# Mutating a minibinder against a bacterial cupin protein

The target is a bacterial Cupin 2 conserved barrel domain-containing protein, or possibly one domain of it. Its site is formed by loops, neighbouring strands and a helical segment, with hydrophobic side chains set among acidic and polar ones.

Target sequence: MNKVFCLFIIFFSISCAKIEKDYILPEEVSPDVYKVLLENEDVKVLEVTFAPGQSDNMHDHGVMTFYAVKGGKLQATLTDGTVRENKAPDGFVGHRNTRTTHQMKNMSNDTVKVIIVEHKNIKPIKN

Starting binder, a helical minibinder of 65 residues: SIEEFIKFLFKLARKNPEAAYRIVREVFRPLFKNAKDKEDKKELVKLYQKIMLALAKYAKKLKKQ

This is the structural model for those sequences.
């Protein structure tokens, strides 16, 4: 009885193992900027807080929707060295359906706060 | 050695920058997960970030040629 029960536990544990993605997670490499508020099988909700002039580290997002609680000017550095600046007012809502890989910096003199919803079940489209 | 790894990355990035970035991610992802504590992880992230920004700068230089 105990042997059969142990075999079931081991089998179920192996069967439930998730396939790792090749993402560098922002909350892993920049825990001072990104905090996980909620995560389930469908979504991951991140609270993103940049102090004035604060940078994060190069990281990946899947398909995401985001909301600027406190807007500002953010600089993105891409893997090809491209640097882009975007300004978002308070309350701005955006969505990206492609994979994002970037490093961000708050170029504003005030805190920037964003809520990101990562859509775990939507495959990024190719660009 | 780390020097040989860096040399290989930049040699690869000359022809395929995305492949170089992918290899950096594949090398560092398990290192982040297996880090002994927060301070060791911070040092690994610093090295990772230096390499990623150096590769980005190099890729930008190649586009200007």
């Amino acid at each position: 009885m105990n042997k059969v029960f142990c075999l079931f536990i081991i089998f179920f544990s192996i069967s439930c193992a998730k396939i790792e993605k090749d993402y560098i997670l922002p909350e892993e490499v920049s825990p001072d900027v990104y905090k996980v508020l909620l995560e389930n099988e469908d979504v991951k909700v991140l609270e993103v807080t940049f102090a004035p002039g604060q940078s994060d580290n190069m990281h990946d997002h899947g398909v995401m929707t985001f909301y600027a609680v406190k807007g500002g000017k953010l600089q993105a550095t891409l893997t090809d060295g491209t640097v882009r600046e975007n300004k978002a007012p308070d309350g701005f809502v955006g969505h990206r359906n492609t994979r994002t890989t970037h490093q961000m910096k708050n170029m504003s003199n005030d805190t920037v706060k964003v809520i990101i919803v990562e859509h775990k079940n939507i495959k990024p489209i190719k660009n | 050695s780390i020097e040989e790894f860096i040399k290989f990355l930049f040699k690869l990035a000359r022809k395929n920058p995305e492949a170089a970035y992918r290899i950096v991610r594949e090398v560092f992802r398990p290192l982040f997960k297996n880090a002994k504590d927060k301070e060791d992880k911070k040092e690994l992230v610093k090295l990772y970030q230096k390499i990623m920004l150096a590769l980005a700068k190099y890729a930008k230089k190649l586009k200007k040629q």

All structures and binding effects here come from computation, not measurement. Each design is made from the best one so far, called the template. Mutations are always in the binder, and target residues are labelled as such.

## Design 1: Tyr21Asn/Arg29Asp

In helix 2, Tyr21 rests against target Thr79 and hydrogen-bonds to its backbone, while Arg29 lies against target Asp22 and Ile24. After Tyr21Asn/Arg29Asp, predicted affinity is far lower, and no reliable binding geometry emerges. Both side chains shorten and Asp29 may repel target Asp22, but the effects cannot be separated.

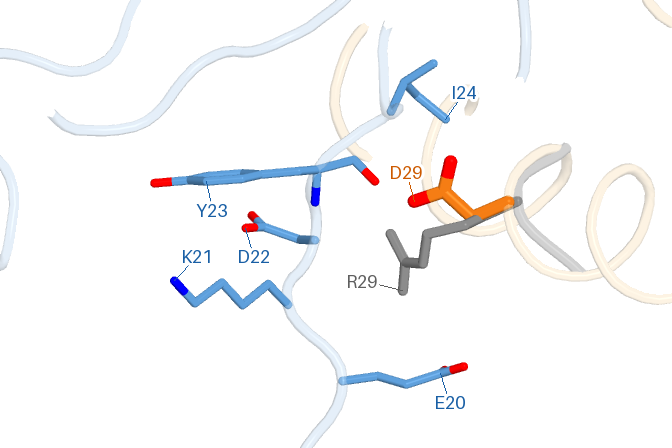
Arg29Asp overlaid on the template's pose, with the old side chain gray, the new one orange and target Glu20 to Ile24 blue. The close-ups each come from a single predicted structure, whose polar contacts are dashed; a bond that most other predictions lack is treated as absent in the text.

## Design 2: Arg25Glu

Arg25, in helix 2, touches target Ile24 and forms a salt bridge with target Asp60, close to target Arg99. Introduced into the binder, Arg25Glu severely compromises predicted affinity. The binder cannot be placed with confidence. Repulsion from target Asp60 plausibly outweighs any attraction to target Arg99.

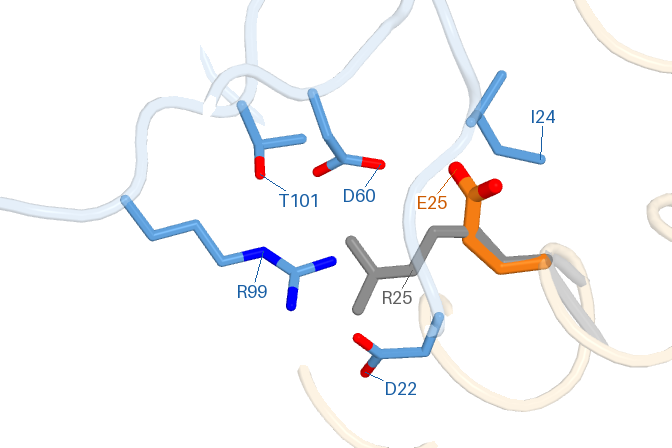
Arg25Glu overlaid on the template's pose, near target Ile24, Asp60 and Arg99.

## Design 3: Arg29Leu

Leucine replaces the arginine lying against target Asp22 and Ile24. Benchmarked against the template, Arg29Leu ranks far lower for predicted binding, with no dependable pose. Hydrophobicity alone seems insufficient here, suggesting a need for length, positive charge or both.

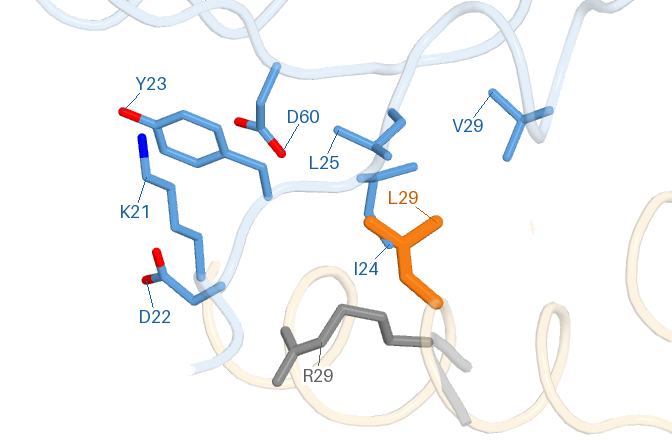
Arg29Leu overlaid on the template's pose, near target Asp22, Tyr23 and Ile24.

## Design 4: Tyr48Lys/Met52Phe/Ala56Val/Lys63Gln

Along helix 3, Tyr48 contacts target Ile24 and Met58, Met52 target Met58, Ala56 target Thr79, and Lys63 target Asp80 and Thr82. After these mutations, computed affinity is much lower and the pose uncertain. Losing the tyrosine ring or crowding positions 52 and 56 could be responsible.

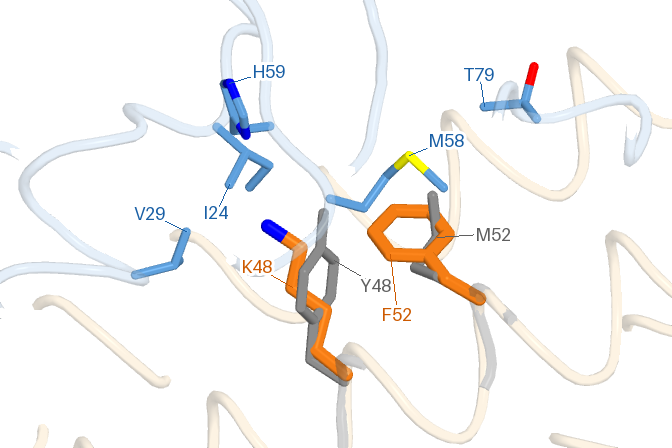
Tyr48Lys/Met52Phe overlaid on the template's pose, near target Ile24, Val29 and Met58.

## Design 5: Val45Ile

Val45, in helix 3, sits against target Val29 and Asn57. Val45Ile gives an improved predicted affinity, and this design becomes the template. Ile45 keeps only the contact with target Val29, where its extra carbon may fit more snugly. Elsewhere, Lys60 gains a backbone hydrogen bond with target Asp80, while Lys41 loses its bond to the backbone of target Glu28.

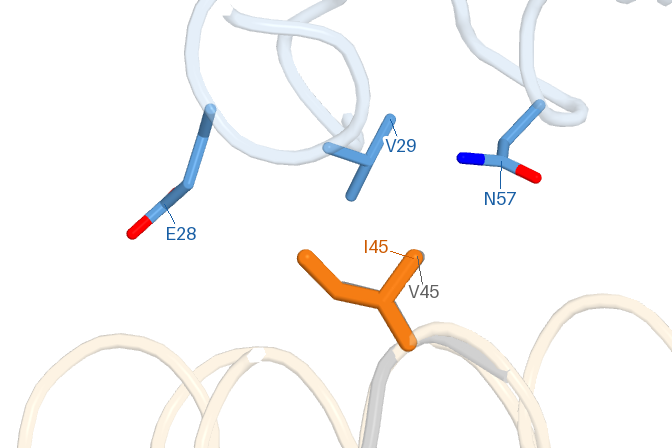
Val45Ile beside target Glu28, Val29 and Asn57.

## Design 6: Phe32Ile/Lys41Leu/Ala56Arg/Ala59Ser

Phe32 covers target Ile24, Glu28 and Val29, and Lys41 pairs with that glutamate. The two alanines meet the target loop from Thr79 to Gly81. Against the template, this variant ranks far lower for modelled binding and lacks a convincing pose. Arg56 may crowd the loop, though no mutation is isolated.

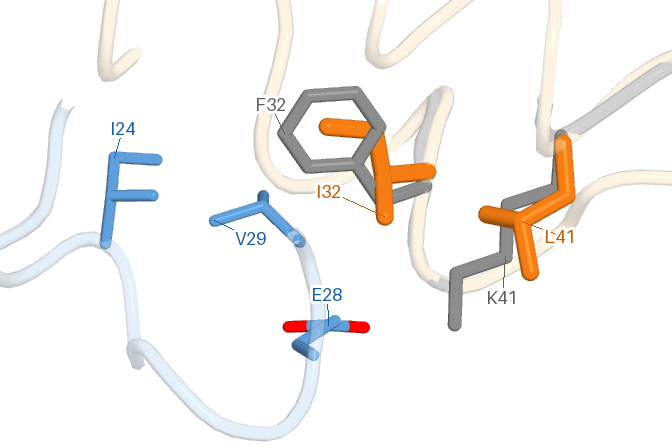
Phe32Ile/Lys41Leu overlaid on the template's pose, near target Ile24, Glu28 and Val29.

## Design 7: Arg25Tyr/Arg29Asn/Gln49Glu/Ala59Val

Arg25, Arg29 and Gln49 hydrogen-bond to the target backbone at Asp22, Lys21 and Met58, respectively, and Ala59 touches target Asp80. With all four replaced, expected affinity is far lower. The geometry is unresolved, but losing hydrogen-bond donors and making the binder more negative probably suits this acidic site poorly.

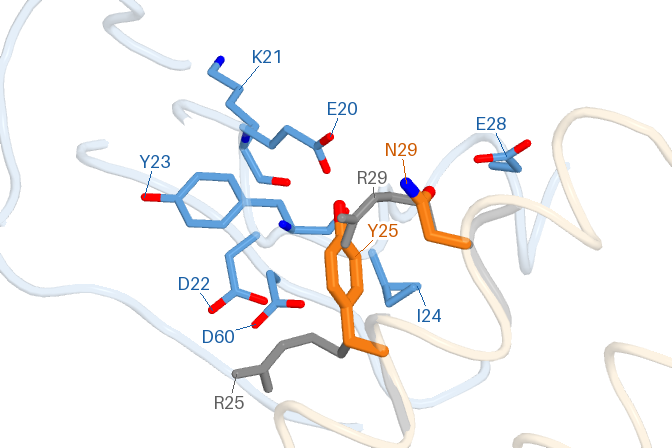
Arg25Tyr/Arg29Asn overlaid on the template's pose, near target Lys21, Asp22 and Ile24.

## Design 8: Ala59Ser/Lys60Tyr

Late in helix 3, Ala59 touches target Asp80, while Lys60 bonds to that residue backbone to backbone and rests on target Gly81. Introducing Ala59Ser/Lys60Tyr greatly compromises predicted affinity. Neither new residue holds a lasting contact, the binder shifts, and Phe32 leaves target Ile24 and Glu28. A poor fit at this loop apparently spreads across the interface.

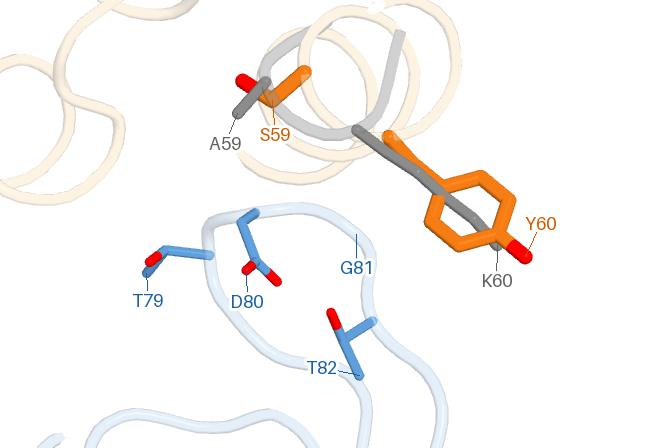
Ala59Ser/Lys60Tyr with target Thr79 to Thr82.

## Design 9: Arg29Lys

Arg29 touches target Ile24 and bonds to the backbone of target Lys21. Compared with the template, Arg29Lys ranks lower for predicted binding. Yet Lys29 still touches target Ile24, bonds to the backbone of target Tyr23 and forms a salt bridge with target Glu28, so the contacts do not explain the decline. Retained charge may be why lysine costs less than leucine.

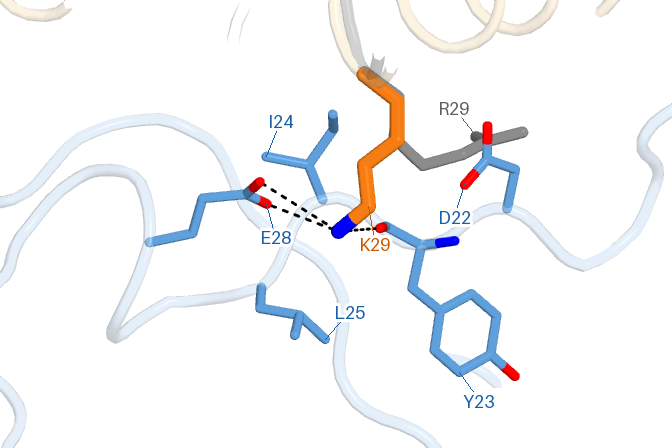
Arg29Lys near target Tyr23, Ile24 and Glu28, with the template overlaid on the new pose.

## Design 10: Ile45Pro/Leu55Tyr

Ile45 presses against target Val29, while Leu55 only grazes target Thr79. After Ile45Pro/Leu55Tyr, computed affinity is much lower, with no trustworthy placement. Proline lacks a backbone amide hydrogen and may distort helix 3, although the tyrosine could also contribute.

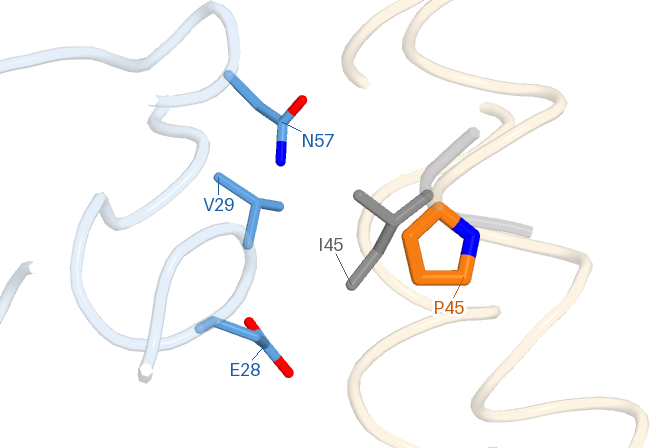
Ile45Pro overlaid on the template's pose, near target Glu28, Val29 and Asn57.

## Design 11: Phe32Arg

Phe32, in helix 2, lies across target Ile24, Glu28 and Val29. Introduced alone, Phe32Arg sharply reduces predicted affinity and leaves the pose undetermined. Despite the nearby glutamate, a charged group is probably unwelcome against the two hydrophobic side chains.

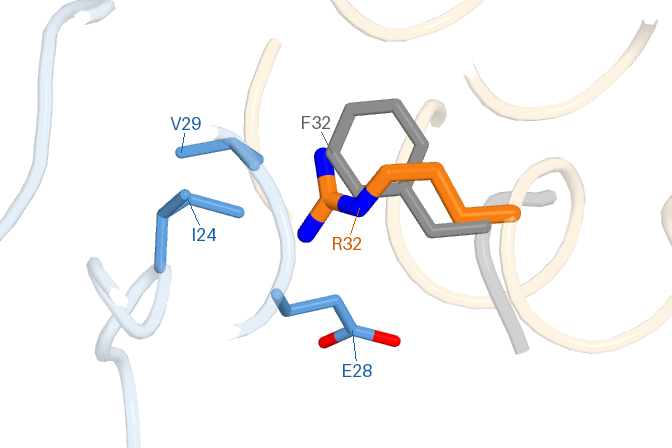
Phe32Arg overlaid on the template's pose, near target Ile24, Glu28 and Val29.

## Design 12: Arg25His/Phe32Ile/Lys41Thr/Tyr48Glu

Arg25, Phe32 and Tyr48 all touch target Ile24, and Lys41 pairs with target Glu28. Benchmarked against the template, the variant ranks far lower for predicted binding, and no clear complex forms in the model. Changing so much of the packing around target Ile24 is one plausible cause.

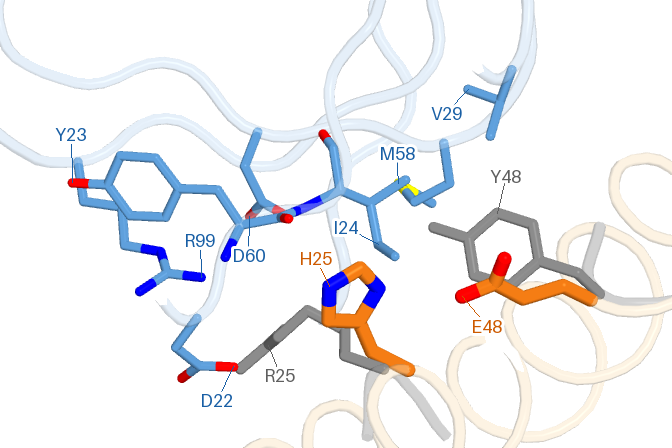
Arg25His/Tyr48Glu overlaid on the template's pose, near target Ile24, Met58 and Asp60.

## Design 13: Phe8Tyr/Arg22Asp/Arg29Lys/Phe32Ile

Phe8 in helix 1 and Arg22 in helix 2 have no persistent target contact. Arg29 meets target Lys21 and Ile24, and Phe32 covers target Ile24, Glu28 and Val29. After these mutations, predicted affinity is higher, and all four enter the template.

Lys29 bonds to the backbone of target Tyr23 and pairs with target Glu28, which loses its salt bridge to Lys41. Ile32 only brushes the target, while Tyr48 gains contact with target Val29. Since Arg29Lys alone is unfavorable, context evidently matters. The smaller Ile32 may let its neighbours settle better, but the other two mutations could also contribute.

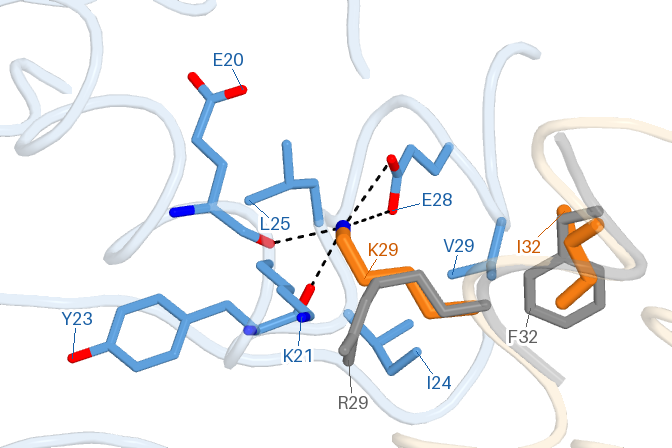
Arg29Lys/Phe32Ile beside target Tyr23, Ile24, Glu28 and Val29.

## Design 14: Ile45Thr/Lys60Ala

Ile45 contacts target Val29, and Lys60 target Gly81. Introducing Ile45Thr/Lys60Ala compromises modelled affinity. Thr45 still reaches target Val29, but Ala60 hardly meets its loop. Lys29 loses its salt bridge, and Tyr48 parts from target Val29. Reduced nonpolar packing may outweigh gains such as a hydrogen bond from Gln49 to target Gln103.

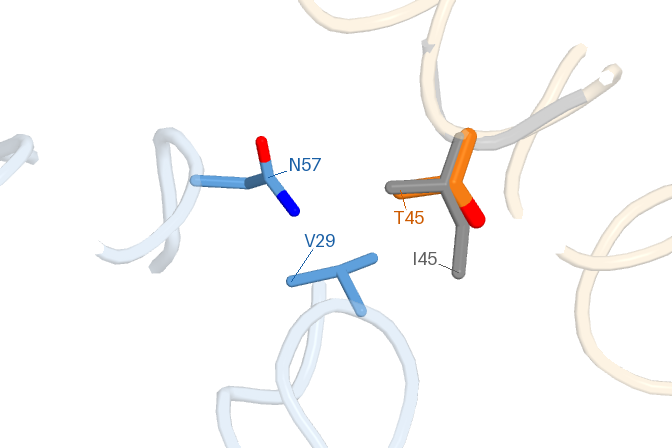
Ile45Thr near target Val29 and Asn57, with the template overlaid on the new pose.

## Design 15: Gln49Asn/Lys63Arg

In helix 3, Gln49 touches target Asn57 and bonds to the backbone of target Met58. Lys63 has a salt bridge to target Asp80 and a hydrogen bond to target Thr82. Against the template, Gln49Asn/Lys63Arg ranks higher for predicted binding and is carried forward.

Asn49 keeps the glutamine's contacts and adds a hydrogen bond to target Asn57. Arg63 trades the lysine's interactions for packing against target Asp80 and a bond to its backbone. Ile45 now reaches target Asn57, and Leu53 target Gln103. The shorter amide may seat the helix more closely, though neither mutation is tested alone.

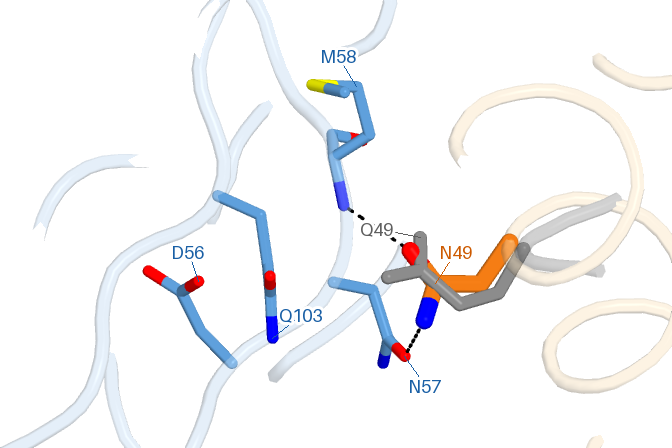
Gln49Asn beside target Asn57, Met58 and Gln103.

## Design 16: Phe10Leu/Lys11Glu/Arg14Lys/Ala35Pro

The first three positions lie in helix 1 and Ala35 in a loop, none consistently touching the target. After these mutations, expected affinity is about the same, and the template stays. The new residues also remain off the interface, which probably explains the tolerance.

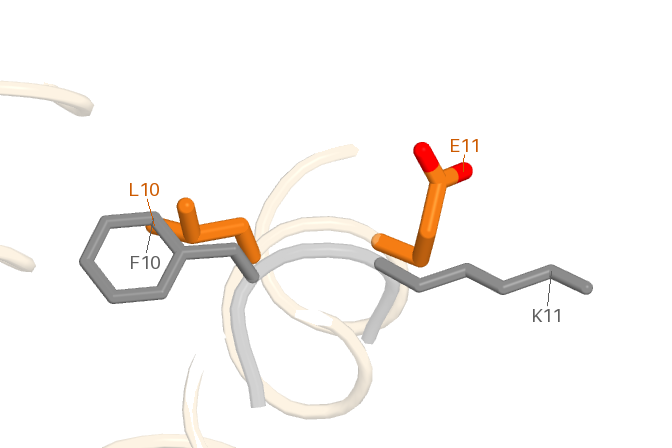
Phe10Leu/Lys11Glu, with no target residue close enough to draw.

## Design 17: Ile45Phe/Ala59Pro

Ile45 sits against target Val29 and Asn57, and Ala59 against target Asp80. Introducing Ile45Phe/Ala59Pro severely compromises predicted affinity. Phe45 retains only target Val29, Pro59 loses contact, and Lys60 and Arg63 lose their bonds to the backbone of target Asp80. Proline may deform the helix end, and phenylalanine may be too bulky.

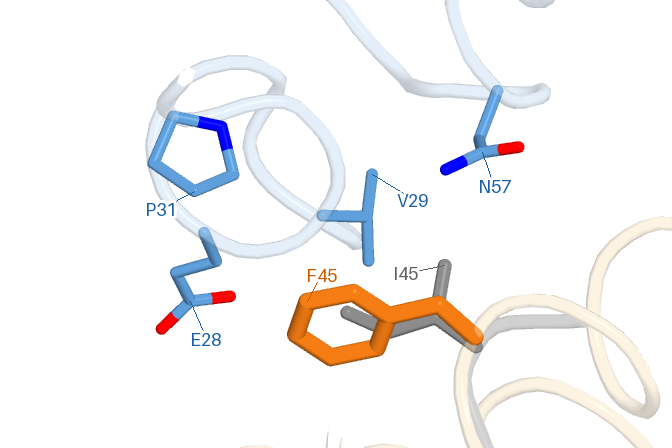
Ile45Phe near target Val29, Pro31 and Asn57, with the template overlaid on the new pose.

## Design 18: Glu26Asp/Leu53His/Ala59Asn/Lys60Ile

Glu26 has no stable target contact, Leu53 touches target Thr77 and Gln103, and Ala59 and Lys60 meet target Asp80 and Gly81. Compared with the template, this variant ranks far lower for computed binding. His53 and Asn49 gain hydrogen bonds to target Gln103, but positions 56 and 60 lose their backbone bonds to target Gly81 and Asp80. Those backbone links may be worth more than the new bonds.

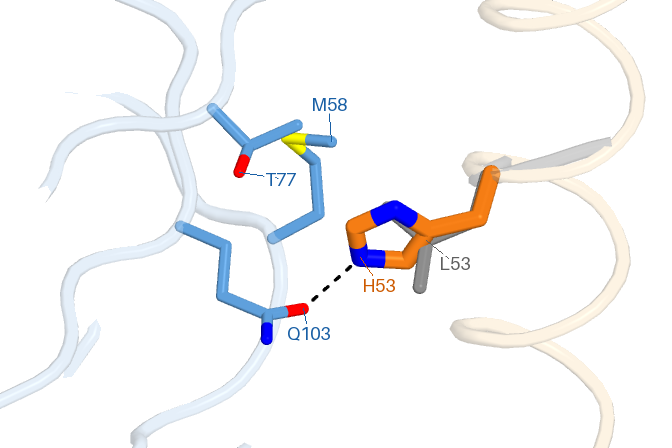
Leu53His near target Met58, Thr77 and Gln103, with the template overlaid on the new pose.

## Design 19: Arg14Lys/Val24Ala

Neither Arg14 in helix 1 nor Val24 in helix 2 steadily engages the target. After Arg14Lys/Val24Ala, predicted affinity is lower. The replacements also stay off the interface, yet Tyr48 loses target Val29 and Lys60 its backbone bond to target Asp80. Arg14Lys appears in the neutral design 16, so Val24Ala is the likelier cause, perhaps by loosening the binder's own packing.

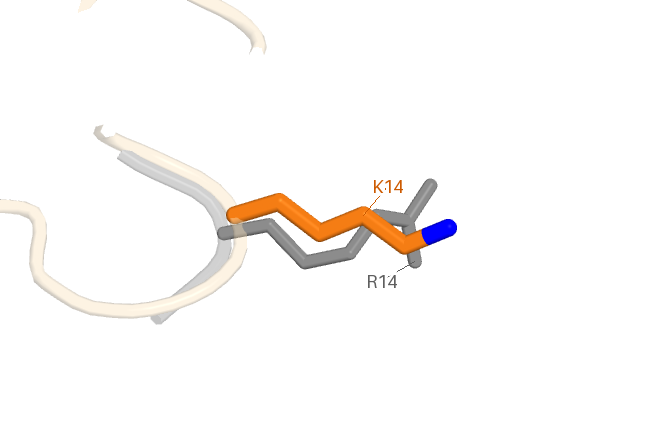
Arg14Lys with the template overlaid on the new pose and no target residue close enough to draw.

## The resulting binder

Design 15 is the best overall, carrying Phe8Tyr/Arg22Asp/Arg29Lys/Phe32Ile/Val45Ile/Gln49Asn/Lys63Arg. Its predicted binding is far better than that of the starting design, and its interface is modelled with confidence.

Final sequence: SIEEFIKYLFKLARKNPEAAYDIVREVFKPLIKNAKDKEDKKELIKLYNKIMLALAKYAKKLRKQ

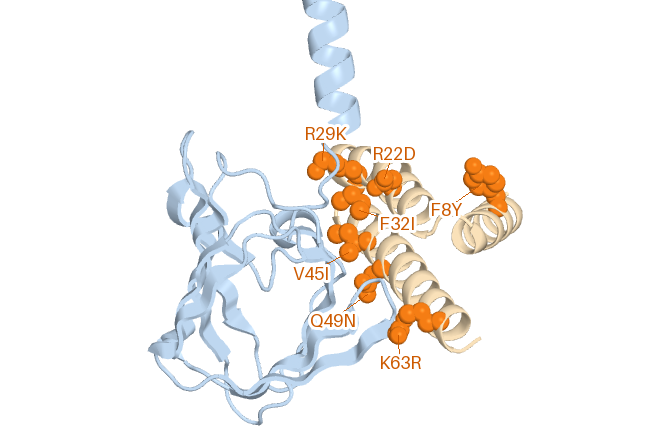
The final complex, with the target pale blue, the binder pale orange and side chains that differ from the start as orange spheres.

## What this target wants

On helix 2, the predictions favor long, positive side chains at positions 25 and 29. These lie against target Ile24 and reach target Asp60 and Glu28, respectively. Lysine at 29 comes out ahead of arginine only alongside other mutations, including Phe32Ile. Position 32 appears to prefer a hydrophobic residue, and Tyr21 supplies packing and a hydrogen bond at target Thr79.

On helix 3, they favor isoleucine at 45 against target Val29. The best design follows it with aromatic Tyr48 and the short amide of Asn49, both bonded to the backbone of target Met58, then nonpolar Met52 and Leu53. Small alanines at 56 and 59 seem to let the helix approach the target loop around Asp80, which Lys60 and Arg63 also hold, though this evidence comes from combined mutations.

The predictions argue against glutamate at 25, leucine at 29 and arginine at 32. Less directly, they disfavor acidic residues at 29, proline within helix 3, larger residues at 56 and 59, and trimming the binder's Val24.